# Mutations in a nanobody designed against an archaeal thioredoxin

Target, an archaeal thioredoxin or one domain of it: MSLELIDFSATWCGPCRMQKPIIEELKTKYAKVNFRIVDIDESPDMARTYNIHAVPTLVVLKDGKEVSRFVGVSSKEKLETEIGKYL

Starting nanobody (VHH): QLQLVESGGGLVQAGGSMRLSCAASGTIINYDMGWHRQAPGKQRELVARIFSGETYYDDSVKGRFTISRDNTKNTVYLQMNSLKVEDTAVYYCAALEVDPDSLSISDDPYWGQGTQVTVSS

Predicted complex (target, then binder):
């Protein structure tokens, strides 16, 4: 059983820079969750696979299957609430 | 549908300066505005972007180019200083829609038709 959160991001994206420290904090708190930051320009195939059309976009995967997504900057509390549903 | 028209291109000597303008058909306040360029035989590349006072510059132009915007005139500018022959390209204005509530930036730009910049040695 796996829980993953992917933060789709870009270097030119100011809001993405706001999202990154939130993801890093969650990494330290939730060792069972695999947090990834994926740059859409470096990994265009992944961005295409998940139909990413805006950044930041956060995708939550349970056992490899998308169970939710958030478009735009998401608070720590919002993300904790969502990942808590699957822990 | 946002329409973008670039102007200000032309011929300039290496080491010189030039200012490009991009006039939009409507308000640009909720758009991440930017400049891309395409040299002959190359892919279009991002040069600079600006949204809400935040800027991004490609490393090749950092310190030489300055992007700015005037929201009252719905116009974006690219000030290009210390120009090099390698800066020769068609420069395109691009607008990416931003949702002001979620702070998400679309990856599907509106494009202008481009303005030619030629830097001679």
């Amino acid at each position: 059983m796996s829980l993953e959160l992917i933060d789709f991001s870009a270097t030119w994206c100011g809001p993405c820079r706001m999202q990154k420290p939130i993801i890093e904090e969650l990494k330290t708190k939730y060792a069972k969750v695999n947090f990834r930051i994926v740059d859409i320009d470096e990994s265009p195939d992944m961005a295409r696979t998940y139909n990413i059309h805006a950044v930041p976009t956060l995708v939550v995967l349970k056992d490899g299957k998308e169970v939710s997504r958030f478009v735009g900057v998401s608070s720590k509390e919002k993300l904790e609430t969502e990942i808590g549903k699957y822990l | 549908q946002l329409q973008l028209v670039e102007s200000g291109g032309g011929l300039v000597q290496a080491g010189g300066s030039m200012r490009l303008s991009c006039a939009a058909s409507g308000t640009i306040i909720n758009y991440d505005m930017g400049w891309h360029r395409q040299a002959p035989g190359k892919q279009r590349e991002l040069v600079a972007r600006i949204f809400s006072g935040e800027t991004y510059y490609d490393d090749s132009v950092k310190g030489r180019f300055t992007i700015s915007r005037d929201n009252t005139k719905n116009t974006v500018y690219l000030q290009m200083n210390s120009l090099k022959v390698e800066d020769t390209a068609v420069y395109y204005c691009a607008a990416l829609e931003v949702d002001p509530d979620s702070l998400s930036i679309s990856d599907d730009p509106y494009w202008g038709q481009g303005t030619q910049v030629t830097v001679s040695s």

The site consists mostly of target loops, around W12, H53 to V55, and V73, together with helical P15, R17 and M18 and strand residue V71. The binder's CDR3 runs across it, with S102, I105 and D107 forming backbone hydrogen bonds to target V73, V55 and H53, respectively. Binder L46, R49, Y56, L96 and I105 gather around target W12, and binder E54 pairs with target R17.

All structures and binding effects described here come from computational prediction, not laboratory measurement. Residues are numbered sequentially along each chain, without an antibody numbering scheme. Each design is built on, and compared with, the best so far, called the baseline.

## Y56->M and S102->M

According to the structural model, Y56->M with S102->M decreases binding. In the baseline, Y56 in CDR2 rests against target T11 and W12, and S102 bonds to target V73 through its backbone. The variant cannot be placed reliably on the target, and the effects of its two mutations cannot be separated. The starting design remains the baseline.

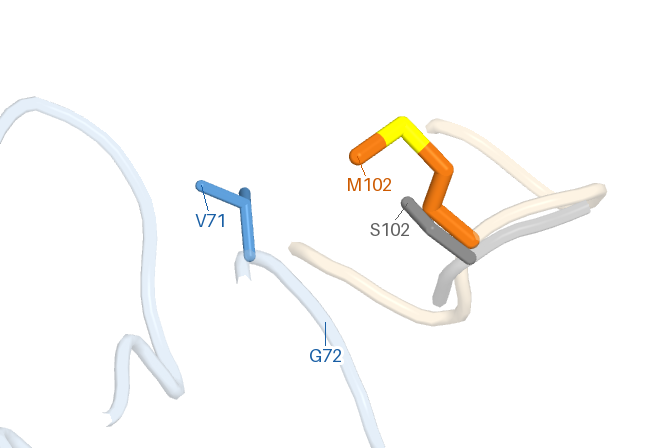
Binder S102->M beside target V71 and G72, with the old side chain in gray, the new one in orange and target residues in blue. In every panel, a dashed line is a polar contact in that particular model; the description keeps to bonds found in a majority of the models.

## S104->N

Applied to this binder, S104->N is predicted to be detrimental to binding. S104 in CDR3 lies against target V71. A larger polar amide may suit that nonpolar neighbor poorly, although the variant's pose is too uncertain to confirm this. The mutation is dropped.

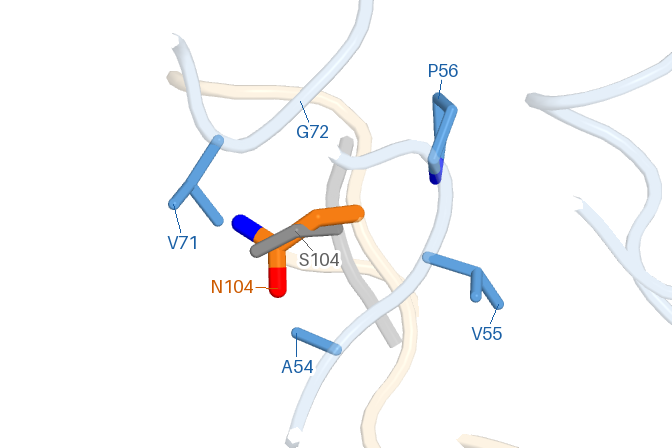
Binder S104->N with target A54, V55, P56, V71 and G72.

## S104->A

With S104->A, binding is expected to increase relative to the baseline. Alanine touches target V71 just as serine does. Removing the hydroxyl plausibly lowers the cost of shedding water next to a hydrophobic side chain. This design becomes the baseline.

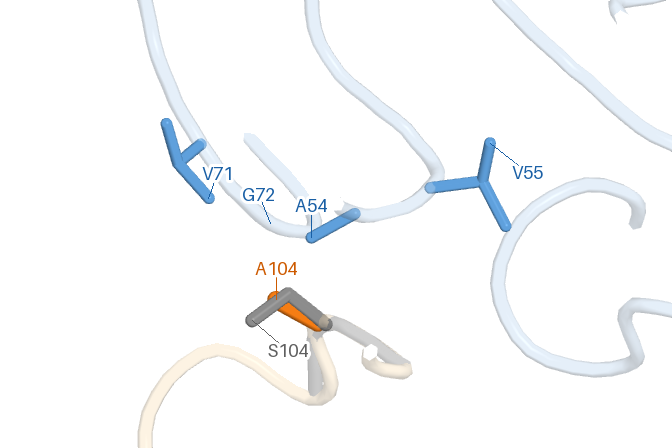
Binder S104->A with target A54, V55, V71 and G72.

## S102->D and L103->V

The model indicates that S102->D with L103->V greatly decreases binding. Baseline L103 fits against target P15, M18 and V73, next to the backbone bond made by binder S102. Valine shortens the reach into this nonpolar patch and aspartate brings a charge near it. Either could be responsible, but no dependable pose emerges, and neither is kept.

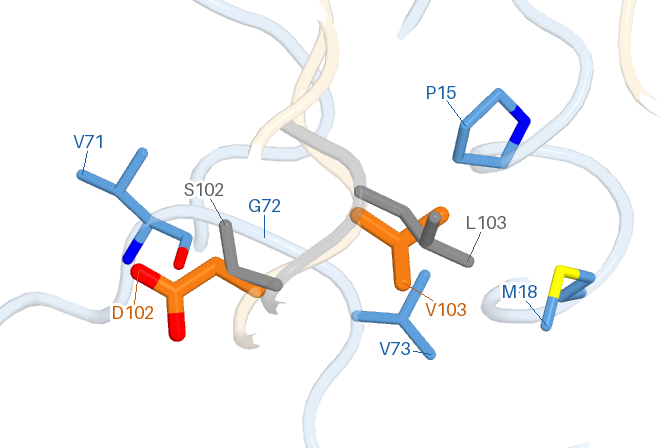
Binder S102->D and L103->V with target P15, M18, V71, G72 and V73.

## L103->I

L103->I is predicted to be strongly detrimental to binding. Isoleucine matches leucine in size and is similarly hydrophobic, but it branches closer to the backbone. This suggests that the patch of target P15, M18 and V73 is sensitive to shape, though the new contacts cannot be assigned with confidence. Leucine stays.

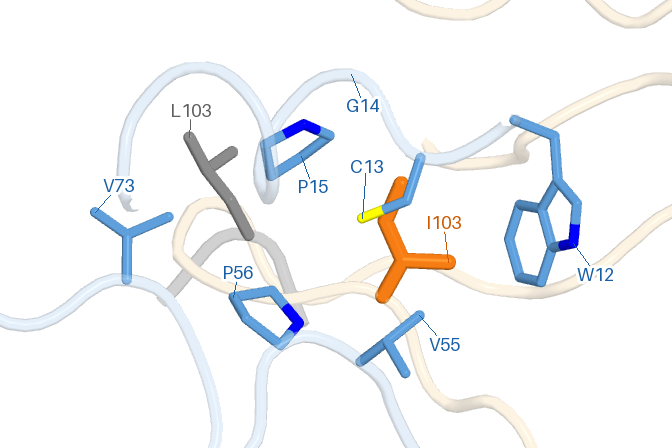
Binder L103->I, laid onto the earlier design's pose, with target residues including W12, P15, V55 and V73.

## S102->Q

With S102->Q, binding is expected to fall far below the baseline. Glutamine could in principle make the same backbone bond to target V73, so that contact alone does not explain the loss. The longer side chain may disturb the local shape of CDR3, but there is no reliable pose to test the idea. The mutation is not retained.

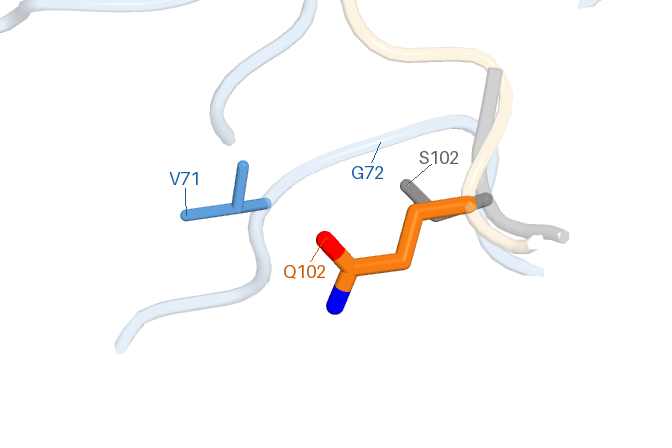
Binder S102->Q with target V71 and G72.

## A104->W and D107->Y

According to the model, A104->W with D107->Y leaves binding essentially unaffected. W104 extends from target V71 to A54 and G72. Y107 preserves aspartate's packing and backbone bond with target H53, while also touching target W12 and I40 and hydrogen bonding to D41. Elsewhere, binder L103 gains a backbone bond to target V73, and binder D108 engages target H53.

The broader interface brings no predicted advantage, and the contacts do not reveal why. One mutation could be offsetting the other. The baseline is unchanged.

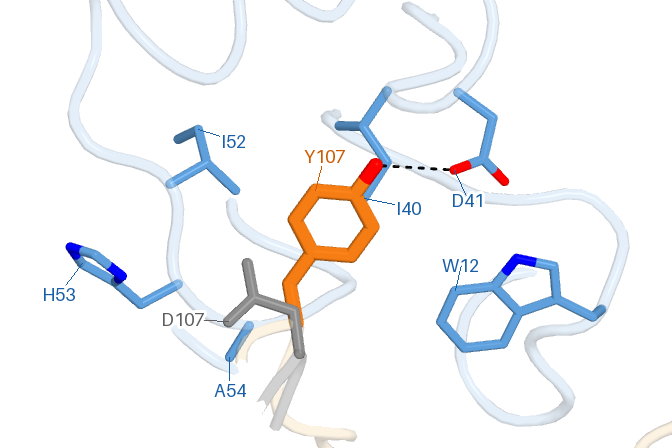
Binder D107->Y with target W12, I40, D41, I52, H53 and A54.

## G53->T and S102->T

Applied together, G53->T and S102->T are predicted to benefit binding. Binder position 53, in CDR2, has no persistent target contact before or after, and T102 keeps the backbone bond to target V73. Threonine restricts the backbone more than glycine or serine and might steady either loop, but the gain cannot be assigned to one mutation. Both enter the baseline.

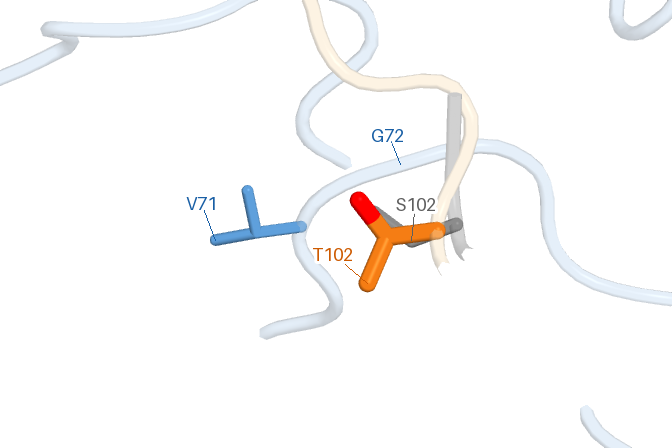
Binder S102->T with target V71 and G72.

## D107->L

Once D107->L is introduced, binding is expected to rise far above the baseline. In the current baseline, D107 touches target W12 and sits near the like charge of target D41. Leucine nestles among target W12, I40, I52, H53, A54 and V55 and makes a backbone bond to H53. Relieving repulsion while filling a largely hydrophobic pocket probably accounts for the gain.

Other contacts shift as well. Binder Y56 settles onto target T11 and W12, binder L46 leaves target T11, and binder D32 and R49 lose hydrogen bonds to the target backbone at G14 and W12. This design becomes the baseline.

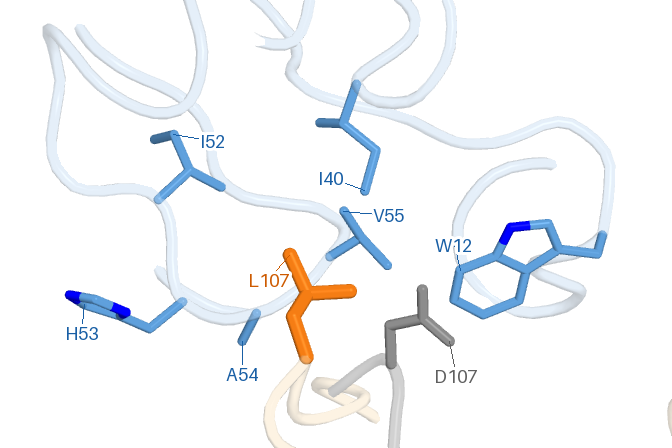
Binder D107->L with target W12, I40, I52, H53, A54 and V55.

## Y56->R

In the model, Y56->R sharply decreases binding. Arginine still lies against target T11 and W12, but it brings a positive charge close to target R17, and binder L46 loses touch with W12. Repulsion probably compounds the loss of the aromatic ring. Tyrosine is kept.

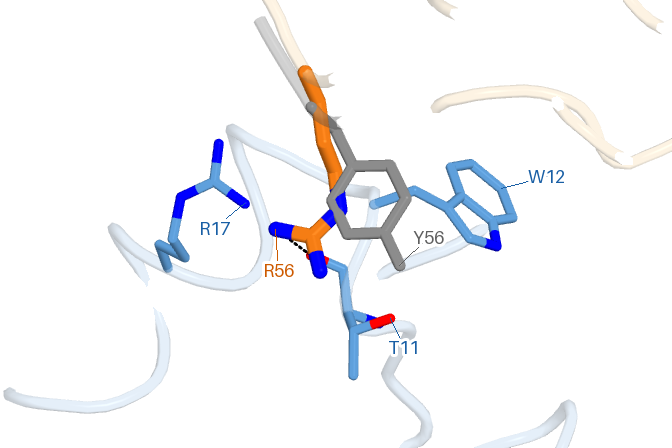
Binder Y56->R with target T11, W12 and R17.

## L107->P

L107->P is predicted to be highly detrimental to binding. Of leucine's target partners, proline retains only W12. It has no amide hydrogen and constrains the chain, which may explain why the backbone bond to target H53 disappears.

Binder E54 also loses its salt bridge to target R17, and binder Y56 leaves target T11 and W12. New hydrogen bonds from binder D32 and R49 to the target backbone, and contact between binder F51 and target P15, apparently do not compensate. L107 remains.

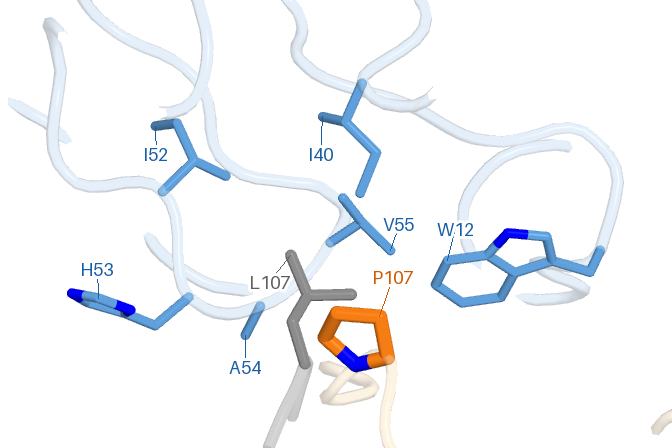
Binder L107->P with target W12, I40, I52, H53, A54 and V55.

## Y56->W

With Y56->W, binding is expected to stay about level with the baseline. Tryptophan gives up contact with target T11 but holds on to target W12, suggesting that an aromatic ring against W12 is the more important feature. The mutation is not carried forward.

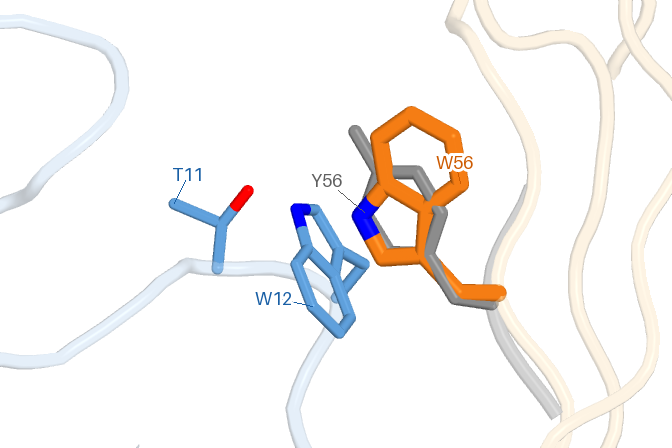
Binder Y56->W with target T11 and W12.

## Y56->Q

According to the model, Y56->Q decreases binding. Glutamine touches target W12 but not T11, and binder L46 separates from W12. Since tryptophan loses T11 without evident cost, the likelier cause is poorer packing around W12 when a flexible amide replaces the ring. The baseline stands.

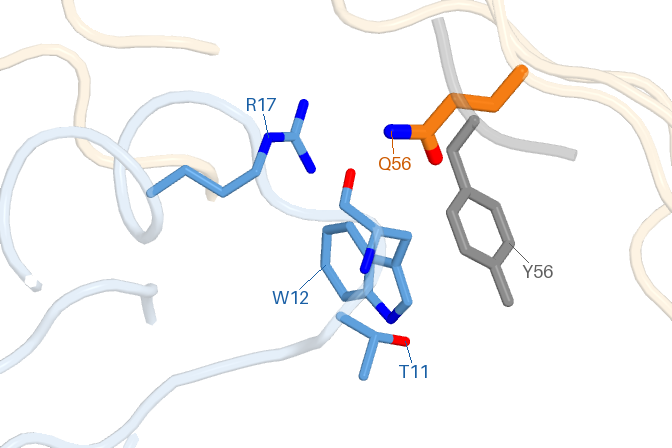
Binder Y56->Q with target T11, W12 and R17.

## E54->G

Applied to this binder, E54->G is predicted to be severely detrimental. E54 in CDR2 forms a salt bridge with target R17, whereas glycine makes no lasting target contact. Loss of the charge pair is the simplest explanation, and added loop flexibility may contribute. Glutamate is retained.

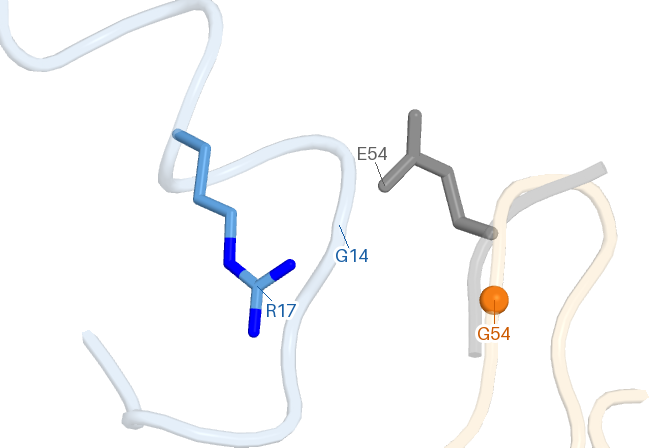
Binder E54->G with target G14 and R17.

## D32->E

For the D32->E variant, binding is expected to decrease relative to the baseline. D32 in CDR1 only grazes target W12, while the longer glutamate presses against it. The added contact may be unfavorable because it carries a carboxylate into a largely nonpolar cluster. Aspartate stays.

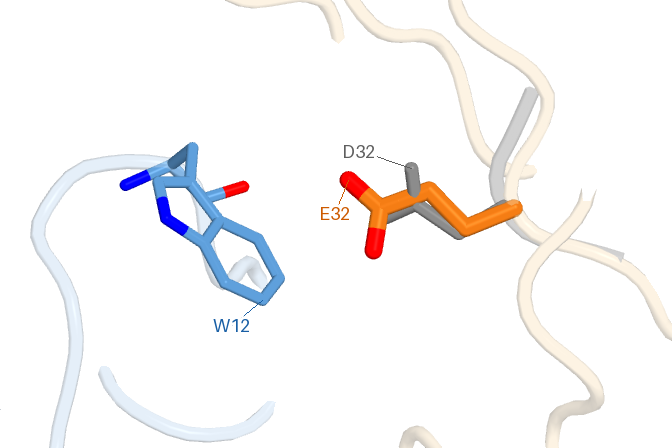
Binder D32->E with target W12.

## S106->T

The model suggests that S106->T leaves binding largely unaffected. Both residues at this CDR3 position merely brush target H53 and A54. Binder F51 gains contact with target P15 and binder L107 loses contact with target I52, with no apparent net effect. The baseline keeps serine.

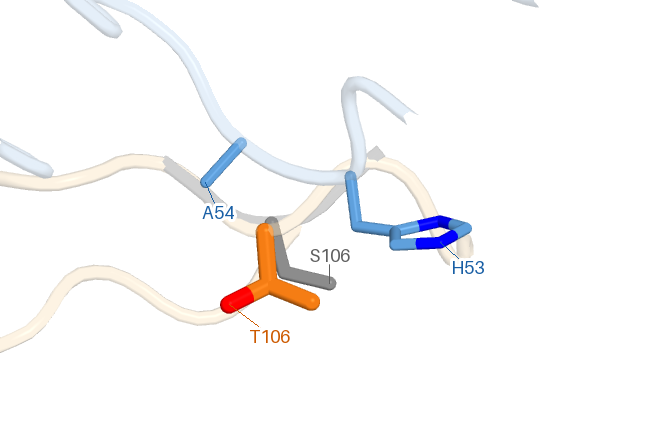
Binder S106->T with target H53 and A54.

## S106->N

S106->N is predicted to be neutral for binding. Asparagine, like serine, makes only marginal contact with target H53 and A54, consistent with a side chain that contributes little to the interface. It is not adopted.

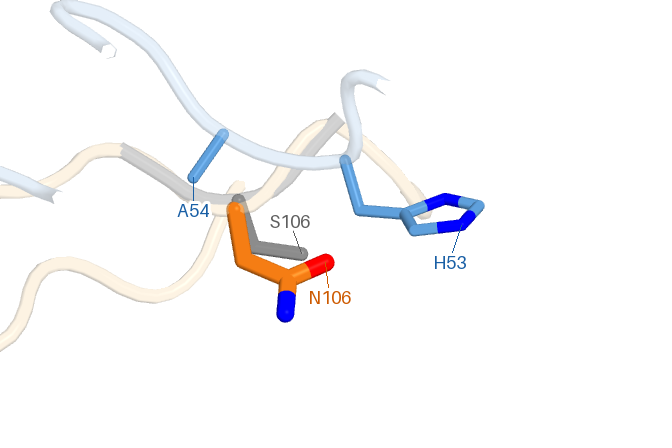
Binder S106->N with target H53 and A54.

## Y56->F

With Y56->F, binding is expected to remain close to the baseline. Phenylalanine preserves the packing against target T11 and W12, which implies that the tyrosine hydroxyl is dispensable. The baseline is unchanged.

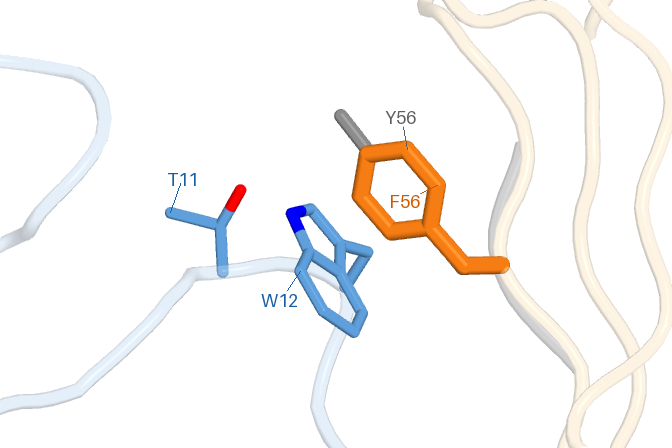
Binder Y56->F with target T11 and W12.

## G53->T, S102->T, S104->A and D107->L combined

The best design overall carries these four mutations. Its interface is modelled with confidence, and it is predicted to bind far better than the starting nanobody.

Final sequence: QLQLVESGGGLVQAGGSMRLSCAASGTIINYDMGWHRQAPGKQRELVARIFSTETYYDDSVKGRFTISRDNTKNTVYLQMNSLKVEDTAVYYCAALEVDPDTLAISLDPYWGQGTQVTVSS

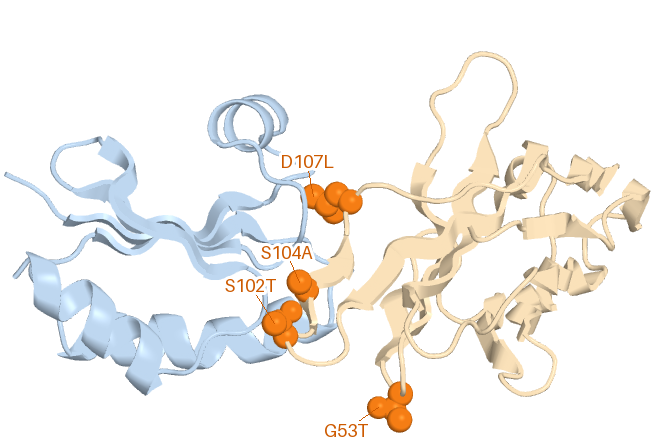
The final complex, with the target in pale blue, the binder in pale orange and the side chains that differ from the start as orange spheres.

## What the predictions favor

The predictions favor a CDR3 that pairs its backbone with target V73, V55 and H53 through binder positions 102, 105 and 107, while presenting well-fitted nonpolar side chains. These are leucine at 107 in the pocket by target W12 and I40, leucine at 103 against target P15, M18 and V73, and alanine at 104 against target V71. A small residue suits binder position 102, where threonine is favored in combination with T53, and position 106 accepts serine, threonine or asparagine.

In CDR2, the preferred features are glutamate at 54, opposite target R17, and an aromatic ring at 56, against target W12. Binder L46, R49, L96 and I105 also surround W12, but alternatives there are untested.

The binder residues predicted to be worth avoiding are aspartate or proline at 107, isoleucine at 103, asparagine at 104, glutamine at 102, arginine or glutamine at 56, glycine at 54 and glutamate at 32. Against this target, matching shape and charge appears to matter more than simply adding contacts.